The surface this binder covers, on a SnoaL-like domain-containing protein from Actinomycetes, is formed by helices, strands and the loops between them. It includes a hydrophobic patch and an exposed strand edge. The binder is a nanobody, and both chains are numbered sequentially, without antibody numbering. Every structure and binding outcome here is computed, and none has been measured.

Target: MSEEIDLPAVLSELLFGDESTEPLETTLDRLITPTFVQRINGAVYDRVAYIPHVREMRQLVVGGGELTVLEQFSAGSTIAGRYLFRMVPAQGPGMTFESHLFARVEAGRIDRLVEVARQTEDGDFLSAS

Starting nanobody: QVQLQESGGGLVQAGDSLRLSCAASGRSFSSYDFGWFRQAPGKEREFVAGIGVFFAPQHYADFVKGRFTISRDNVKNTVYLQMNSLKPEDTAVYYCAAGRPSDSDFGVEDMDYWGQGTQVTVSS

Predicted starting complex, target first:
Amino acid sequence: MSEEIDLPAVLSELLFGDESTEPLETTLDRLITPTFVQRINGAVYDRVAYIPHVREMRQLVVGGGELTVLEQFSAGSTIAGRYLFRMVPAQGPGMTFESHLFARVEAGRIDRLVEVARQTEDGDFLSAS
Amino acid sequence: QVQLQESGGGLVQAGDSLRLSCAASGRSFSSYDFGWFRQAPGKEREFVAGIGVFFAPQHYADFVKGRFTISRDNVKNTVYLQMNSLKPEDTAVYYCAAGRPSDSDFGVEDMDYWGQGTQVTVSS
């Protein structure tokens, strides 16, 4: 049985959250499955590899972040979408990424992410209209 | 600290394919940007391909023209360069390199750790 999740809220919590109120591993237990796998561009992560990855990403974007939903669709246990991530690292200028992804949801948690993403600037993608 | 070891080089003919591997040791593999660079005799080391931490964006030098693909397996702590349609001009020592994530692209001076290199020789 599939469960609906607020995927943008989950992604935002993963990328822009912190451990001030909850340890990261506890947060991940709420948001992803024990069998979680992410494939993004030419990279793959399982749950074990994902933990240090999320921790490092959060530390590198302490200057701020924003997620914009460009498009999103759901069918059964799958959510497909196109998202714009704006991130401000502790050092250096802000960065923008456009991500196209498919998320598989199991019992209210993400079990699989398959993504293609590119670094971009605001004017080189179709806006959500 | 990250230690890098390339493998998979060799002598091939024009049009052949090779897959280079870069085994990385260290706790922070998933925290680094990785790149492949190459150096032909008498030339400066030049960027070939890179893959970043933030959303794993892939970057390629213009001379690659879709022939090479970089990937990273964060479960096996390994970076790959799949090289197809090899040309004699691709003959070089290929180096794997790692650097901390930043707004910098894959410049030679942005990489903190380097492997020893693996020779790729493409005969005509």

At the start, the binder's CDR2 loop places F54 and F55 on the hydrophobic patch, while its framework residues R72 and N74 form backbone hydrogen bonds along the strand edge. Each candidate is built on, and compared with, the best design so far, called the baseline.

## Candidate 1: position 54

The binder with F to L at position 54 is predicted to underperform the baseline. Its F54 rests on the target's M57, L60, V61, M87, M95 and F97, whereas the variant has no reliable pose. Leucine is also hydrophobic but smaller, and may fill this space less well in this particular design.

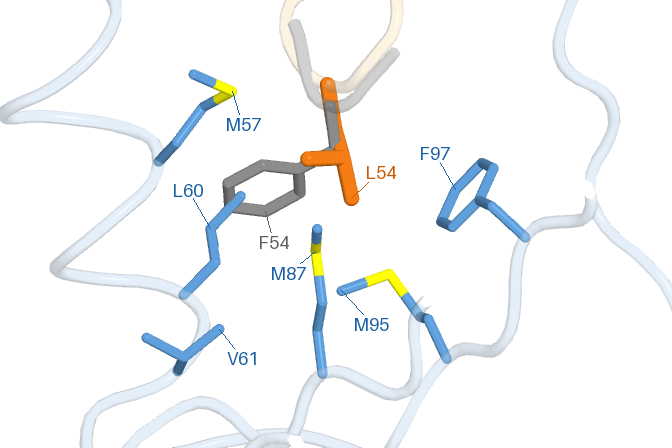
F to L at binder position 54 near target M57, L60 and F97, with the old side chain gray, the new one orange and target residues blue. In every panel, a dashed line is a polar contact in that particular model; the description keeps to bonds found in a majority of the models.

## Candidate 2: positions 30 and 53

Changing S to L at position 30 and V to Q at position 53 lowers predicted affinity. Both original residues only graze the target, S30 in CDR1 near its P52 and H53, and V53 in CDR2 near its H53 and M57. Longer side chains might crowd that helix, but the model finds no convincing pose and neither substitution can be singled out.

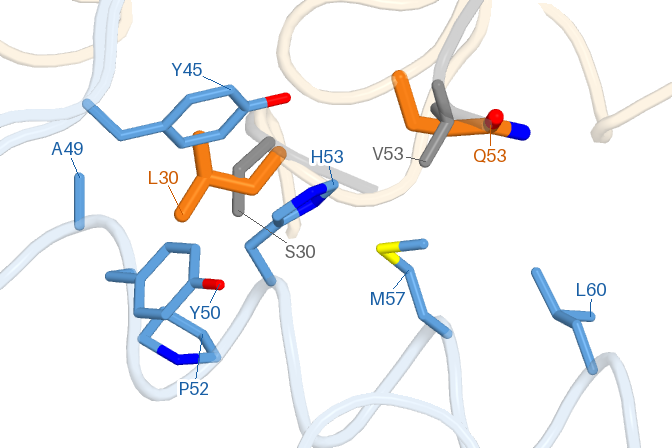
S to L at 30 and V to Q at 53, overlaid on the earlier pose near target P52, H53 and M57.

## Candidate 3: positions 31 and 58

With S to Y at position 31 and Q to N at position 58, the modelled interaction suffers. The binder's S31 lies against target E56, and its Q58 against target N41. Tyrosine adds bulk and asparagine shortens reach, so either could explain why the placement becomes uncertain.

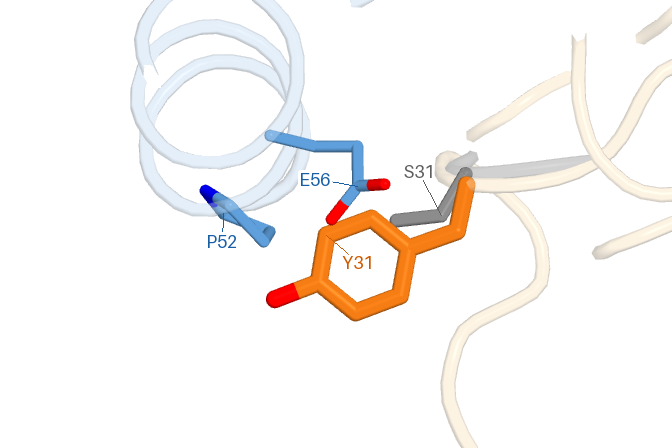
S to Y at 31, overlaid on the earlier pose beside target P52 and E56.

## Candidate 4: position 55

The binder with F to P at position 55 is expected to bind less well than the baseline. Its F55 nestles among the target's L15, I40, F85, M87, F97 and A117, and makes a backbone hydrogen bond to target N41. Proline removes the aromatic ring and restricts the backbone, which may be why no dependable pose remains.

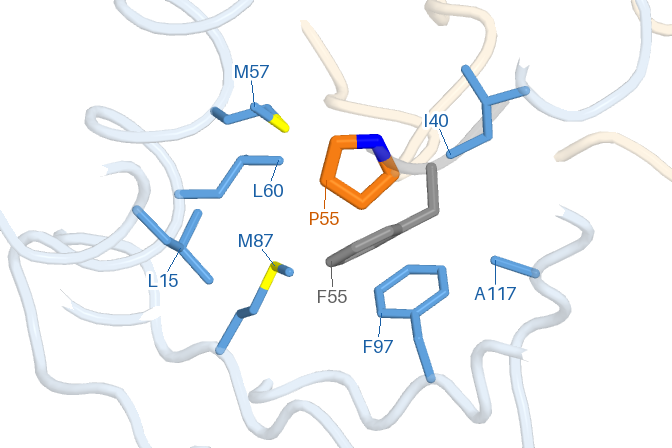
F to P at 55 near target L15, I40, M87 and F97.

## Candidate 5: positions 102 and 103

Substituting S to L at position 102 and D to P at position 103 raises predicted affinity. In CDR3, S102 only brushes target M95, whereas L102 settles against both M95 and L60 of the target. The binder's D103 skims target G92 and P93, and P103 makes no lasting contact. Leucine plausibly covers more hydrophobic surface and proline may stiffen the loop, though this candidate cannot separate their effects. Both enter the baseline.

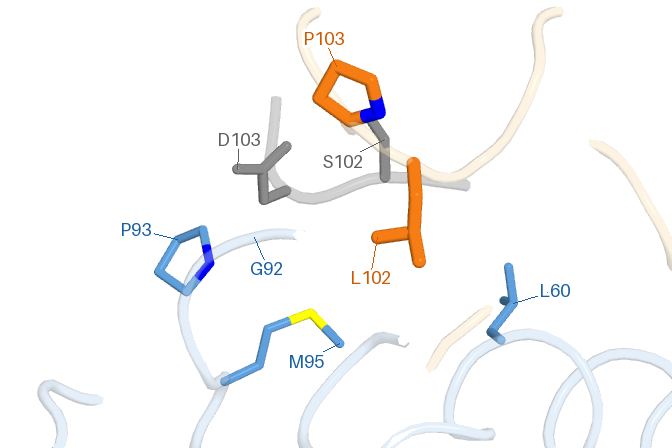
S to L at 102 and D to P at 103 near target L60, P93 and M95.

## Candidate 6: positions 54 and 55

With F to I at position 54 and F to T at position 55, the predicted interaction suffers badly. Both rings leave the hydrophobic patch, and the model can no longer place the binder with confidence. The shorter, beta-branched replacements probably leave much of that space empty.

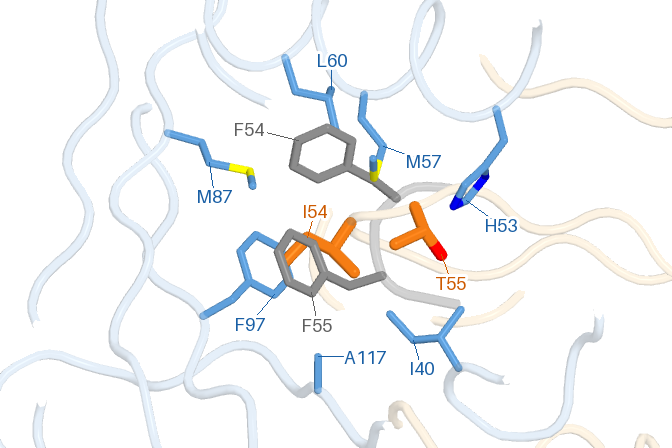
F to I at 54 and F to T at 55 near target I40, M57, M87 and F97.

## Candidate 7: position 27

The binder with R to I at position 27 falls short of the baseline in predicted binding. Neither residue at this CDR1 position touches the target consistently. The binder's L102 loses contact with target L60, but the contacts do not explain how the substitution causes this.

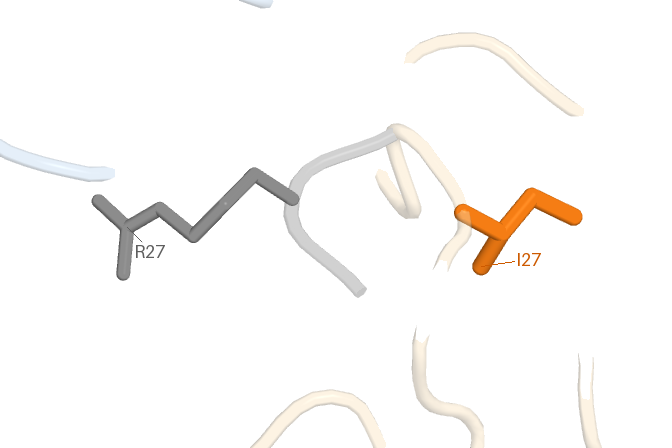
R to I at 27, with the old binder overlaid on the new pose and no target residue near enough to draw.

## Candidate 8: positions 53 and 55

Changing V to T at position 53 and F to S at position 55 sharply lowers predicted affinity. The binder's V53 only skims the target's Y45, H53 and E56, while its F55 is surrounded by hydrophobic side chains. The variant has no trustworthy pose. Trading that ring for a small polar group is the likelier cause, although the substitutions are not tested separately.

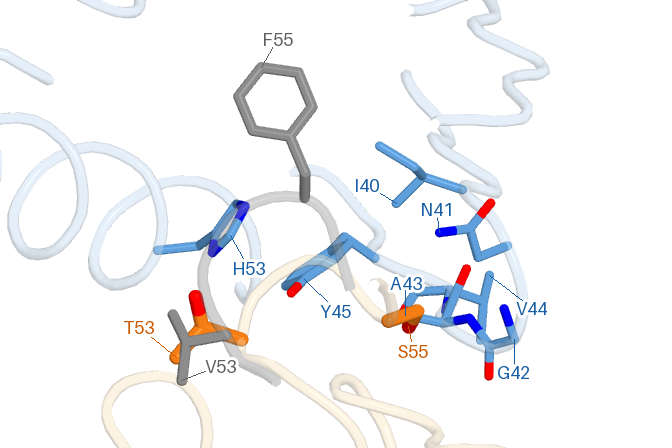
V to T at 53 and F to S at 55, overlaid on the earlier pose near target I40, Y45 and H53.

## Candidate 9: positions 31 and 54

The modelled interaction suffers greatly with S to T at position 31 and F to Q at position 54. Threonine adds a methyl group where serine meets target E56, and glutamine brings a polar amide to the spot beside target M57, L60 and F97. No clear pose emerges. Burying an amide without hydrogen-bond partners would be costly, but threonine may share the blame.

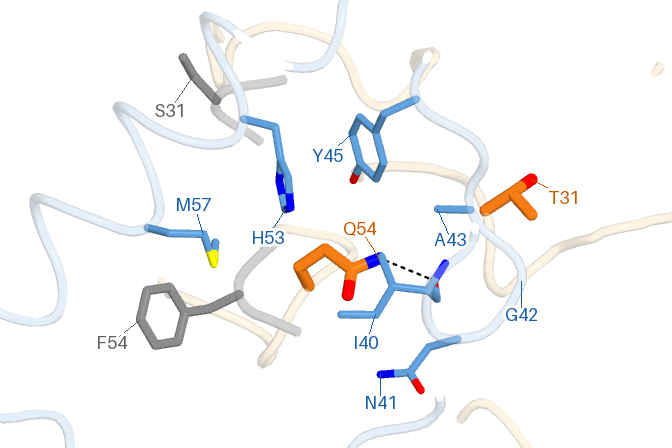
S to T at 31 and F to Q at 54 near target I40, Y45, H53 and M57.

## Candidate 10: position 56

The binder with A to F at position 56 is predicted to underperform the baseline by a wide margin. Its A56 sits against target I40 and hydrogen-bonds through the backbone to target N41. The variant cannot be placed reliably, which suggests that a ring does not fit so close to the strand.

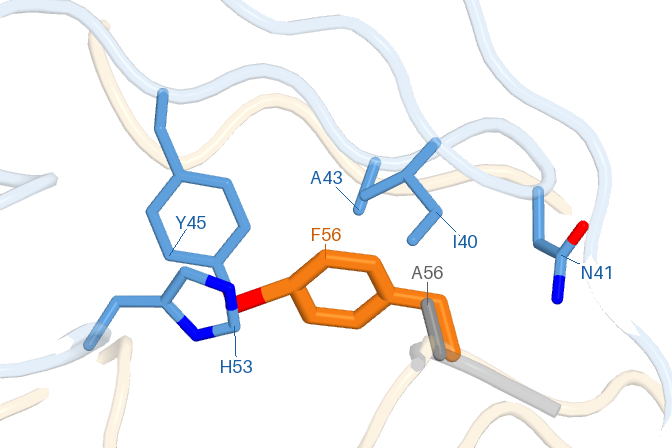
A to F at 56 near target I40, N41 and Y45.

## Candidate 11: position 55

Substituting F to E at position 55 greatly lowers predicted affinity, and the pose becomes uncertain. A carboxylate replaces the ring that lies among target I40, F85 and F97. Stripping water from a charge is expensive, and these neighbours probably offer little in return.

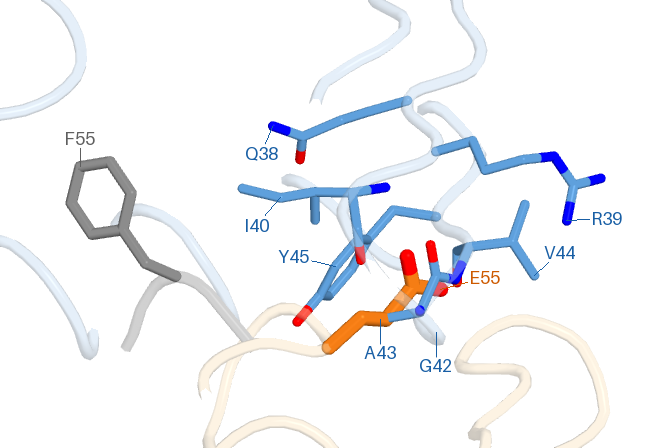
F to E at 55, overlaid on the earlier pose near target R39, I40 and Y45.

## Candidate 12: positions 27 and 56

With R to I at position 27 and A to T at position 56, the computed interaction suffers severely. The binder's R27 has no steady partner, while its A56 adjoins target I40 and N41. The position 27 substitution alone does less harm and retains a pose, whereas this pair has no credible one. Even threonine may therefore be too bulky at 56.

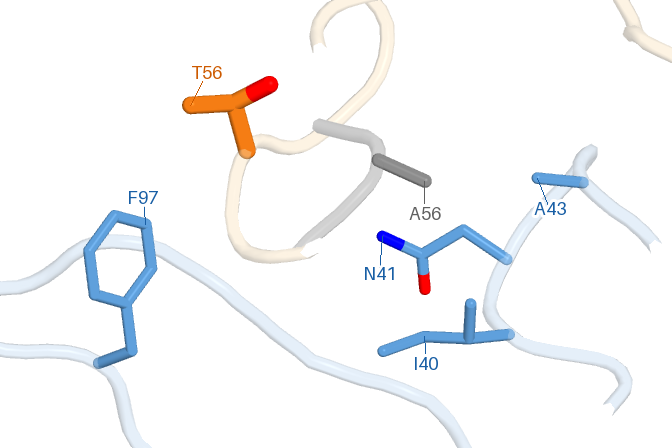
A to T at 56, overlaid on the earlier pose near target I40, N41 and F97.

## Candidate 13: position 57

The binder with P to I at position 57 is predicted to outbind the baseline by a wide margin. In CDR2, P57 merely grazes target N41, but I57 lies against the target's F97, A117 and R118. Isoleucine appears to extend the hydrophobic contact begun by the binder's F55, and removing proline may also let the loop adjust. I57 joins the baseline.

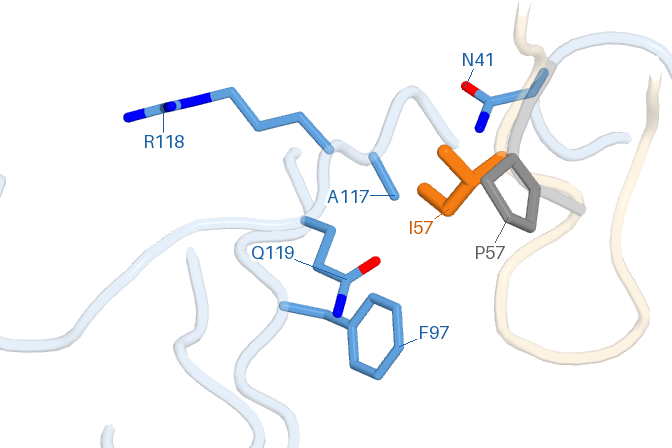
P to I at 57 near target N41, F97, A117 and R118.

## Candidate 14: position 105

Changing D to G at position 105 steeply lowers predicted affinity. Neither version of this CDR3 residue holds a target contact, yet the binder's I51 loses target G42 and its D73 loses target V44. Glycine may loosen the loop, but the contacts alone do not account for so large a loss.

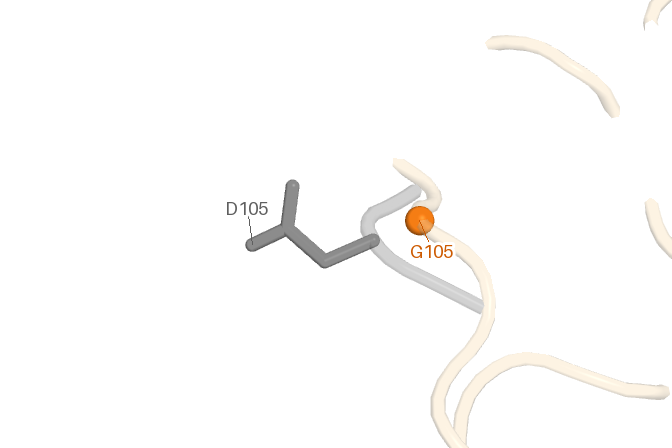
D to G at 105, with no target residue near enough to draw.

## Candidate 15: position 55

The predicted interaction suffers with F to L at position 55. Leucine keeps the target's I40, F97 and A117 and the backbone hydrogen bond to its N41, but gives up its F85, M87 and S99. The binder's F54 also loses target M95. Hydrophobicity seems enough to hold the pose, while filling the pocket appears to take the larger ring.

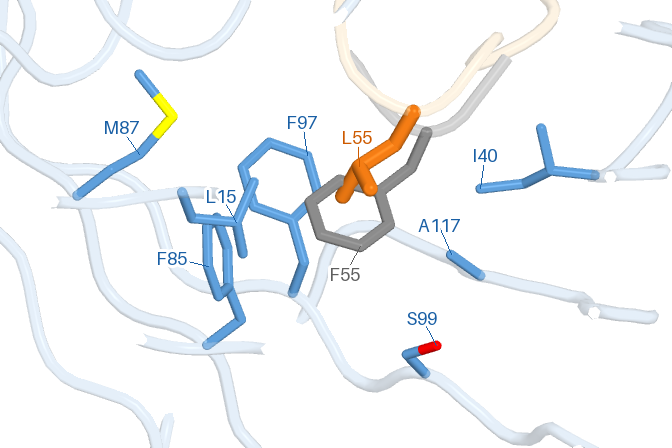
F to L at 55 near target I40, F85, M87 and F97.

## Candidate 16: position 54

The binder with F to L at position 54 is expected to outbind the baseline. Leucine loses target M87 but keeps the ring's other partners, while the binder's V53 gains target L60 and its F55 regains target L15. The same substitution is unfavorable in the starting design, which lacks I57, L102 and P103. With that added support, a smaller side chain may let the loop settle more closely. L54 is carried forward.

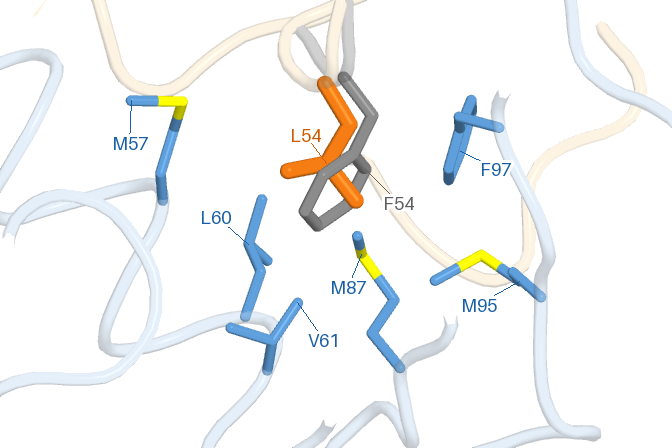
F to L at 54 near target M57, L60, M87 and F97.

## Candidate 17: position 30

Substituting S to D at position 30 lowers predicted affinity. Both residues touch target P52, so the contacts offer no explanation. One possibility is that the new charge is partly shielded from water without gaining a partner.

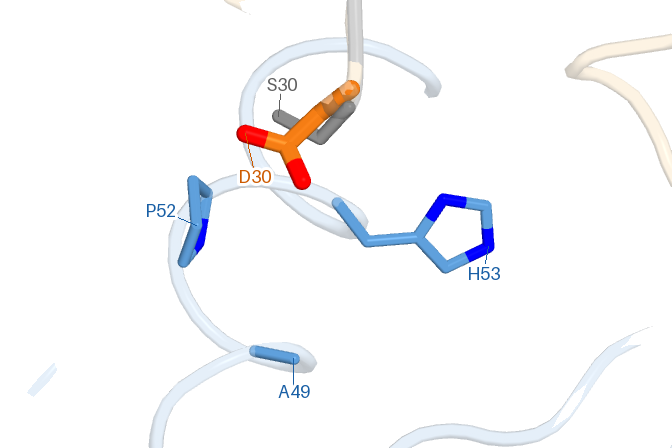
S to D at 30 near target A49, P52 and H53.

## Candidate 18: positions 54 and 102

With L to F at position 54 and L to S at position 102, the modelled interaction suffers heavily. F54 recovers target M87, but S102 loses target L60 and only brushes target M95. The binder's S31, I51 and F55 lose target E56, G42 and L15, respectively. In exchange, its N74 hydrogen-bonds to target Y45 and its P103 meets target P93 and M95, evidently too little to compensate. The loss is larger than the gain from leucine at 54 alone, suggesting that L102 also matters.

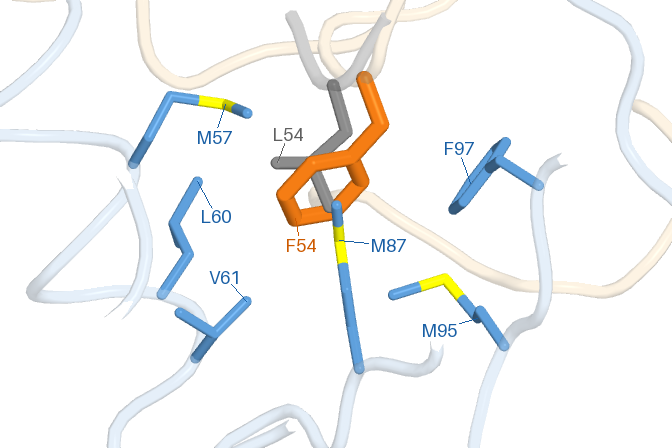
L to F at 54 near target M57, L60, M87 and F97.

## What this target wants

The best design is candidate 16, which carries L54, I57, L102 and P103. It has a confidently modelled interface and is predicted to bind far better than the start.

Final nanobody: QVQLQESGGGLVQAGDSLRLSCAASGRSFSSYDFGWFRQAPGKEREFVAGIGVLFAIQHYADFVKGRFTISRDNVKNTVYLQMNSLKPEDTAVYYCAAGRPLPSDFGVEDMDYWGQGTQVTVSS

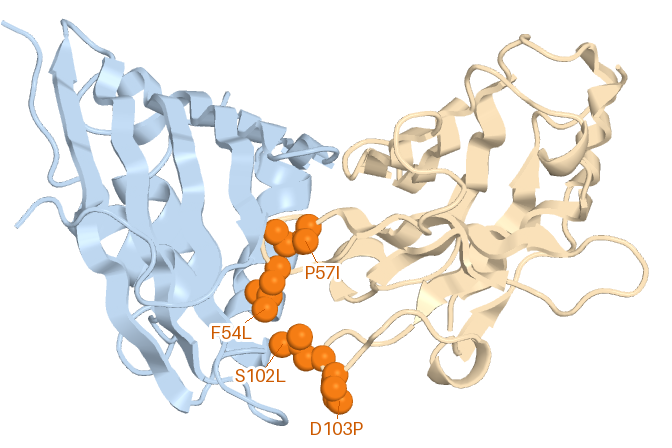
The final complex, with the target pale blue, the binder pale orange and side chains that differ from the start as orange spheres.

The predictions favor a hydrophobic CDR2 fitted closely to the target. Binder position 55 does best with phenylalanine, reaching target I40, F85, M87 and F97. Position 54 suits a hydrophobic residue against target M57 and L60, with leucine preferred once I57, L102 and P103 are present. Alanine is favored at 56, beside target I40 and N41, and isoleucine at 57, against target F97, A117 and R118. In CDR3, leucine at 102, introduced with proline at 103, covers target L60 and M95. The framework hydrogen bonds from binder R72 and N74 to target G42 and V44 persist in the final model, though no substitution tests them.

The predictions disfavor polar, charged or proline residues at binder position 55, added bulk at 56 and aspartate at 30. They also favor keeping the binder's R27 and D105, even though neither makes steady contact with the target.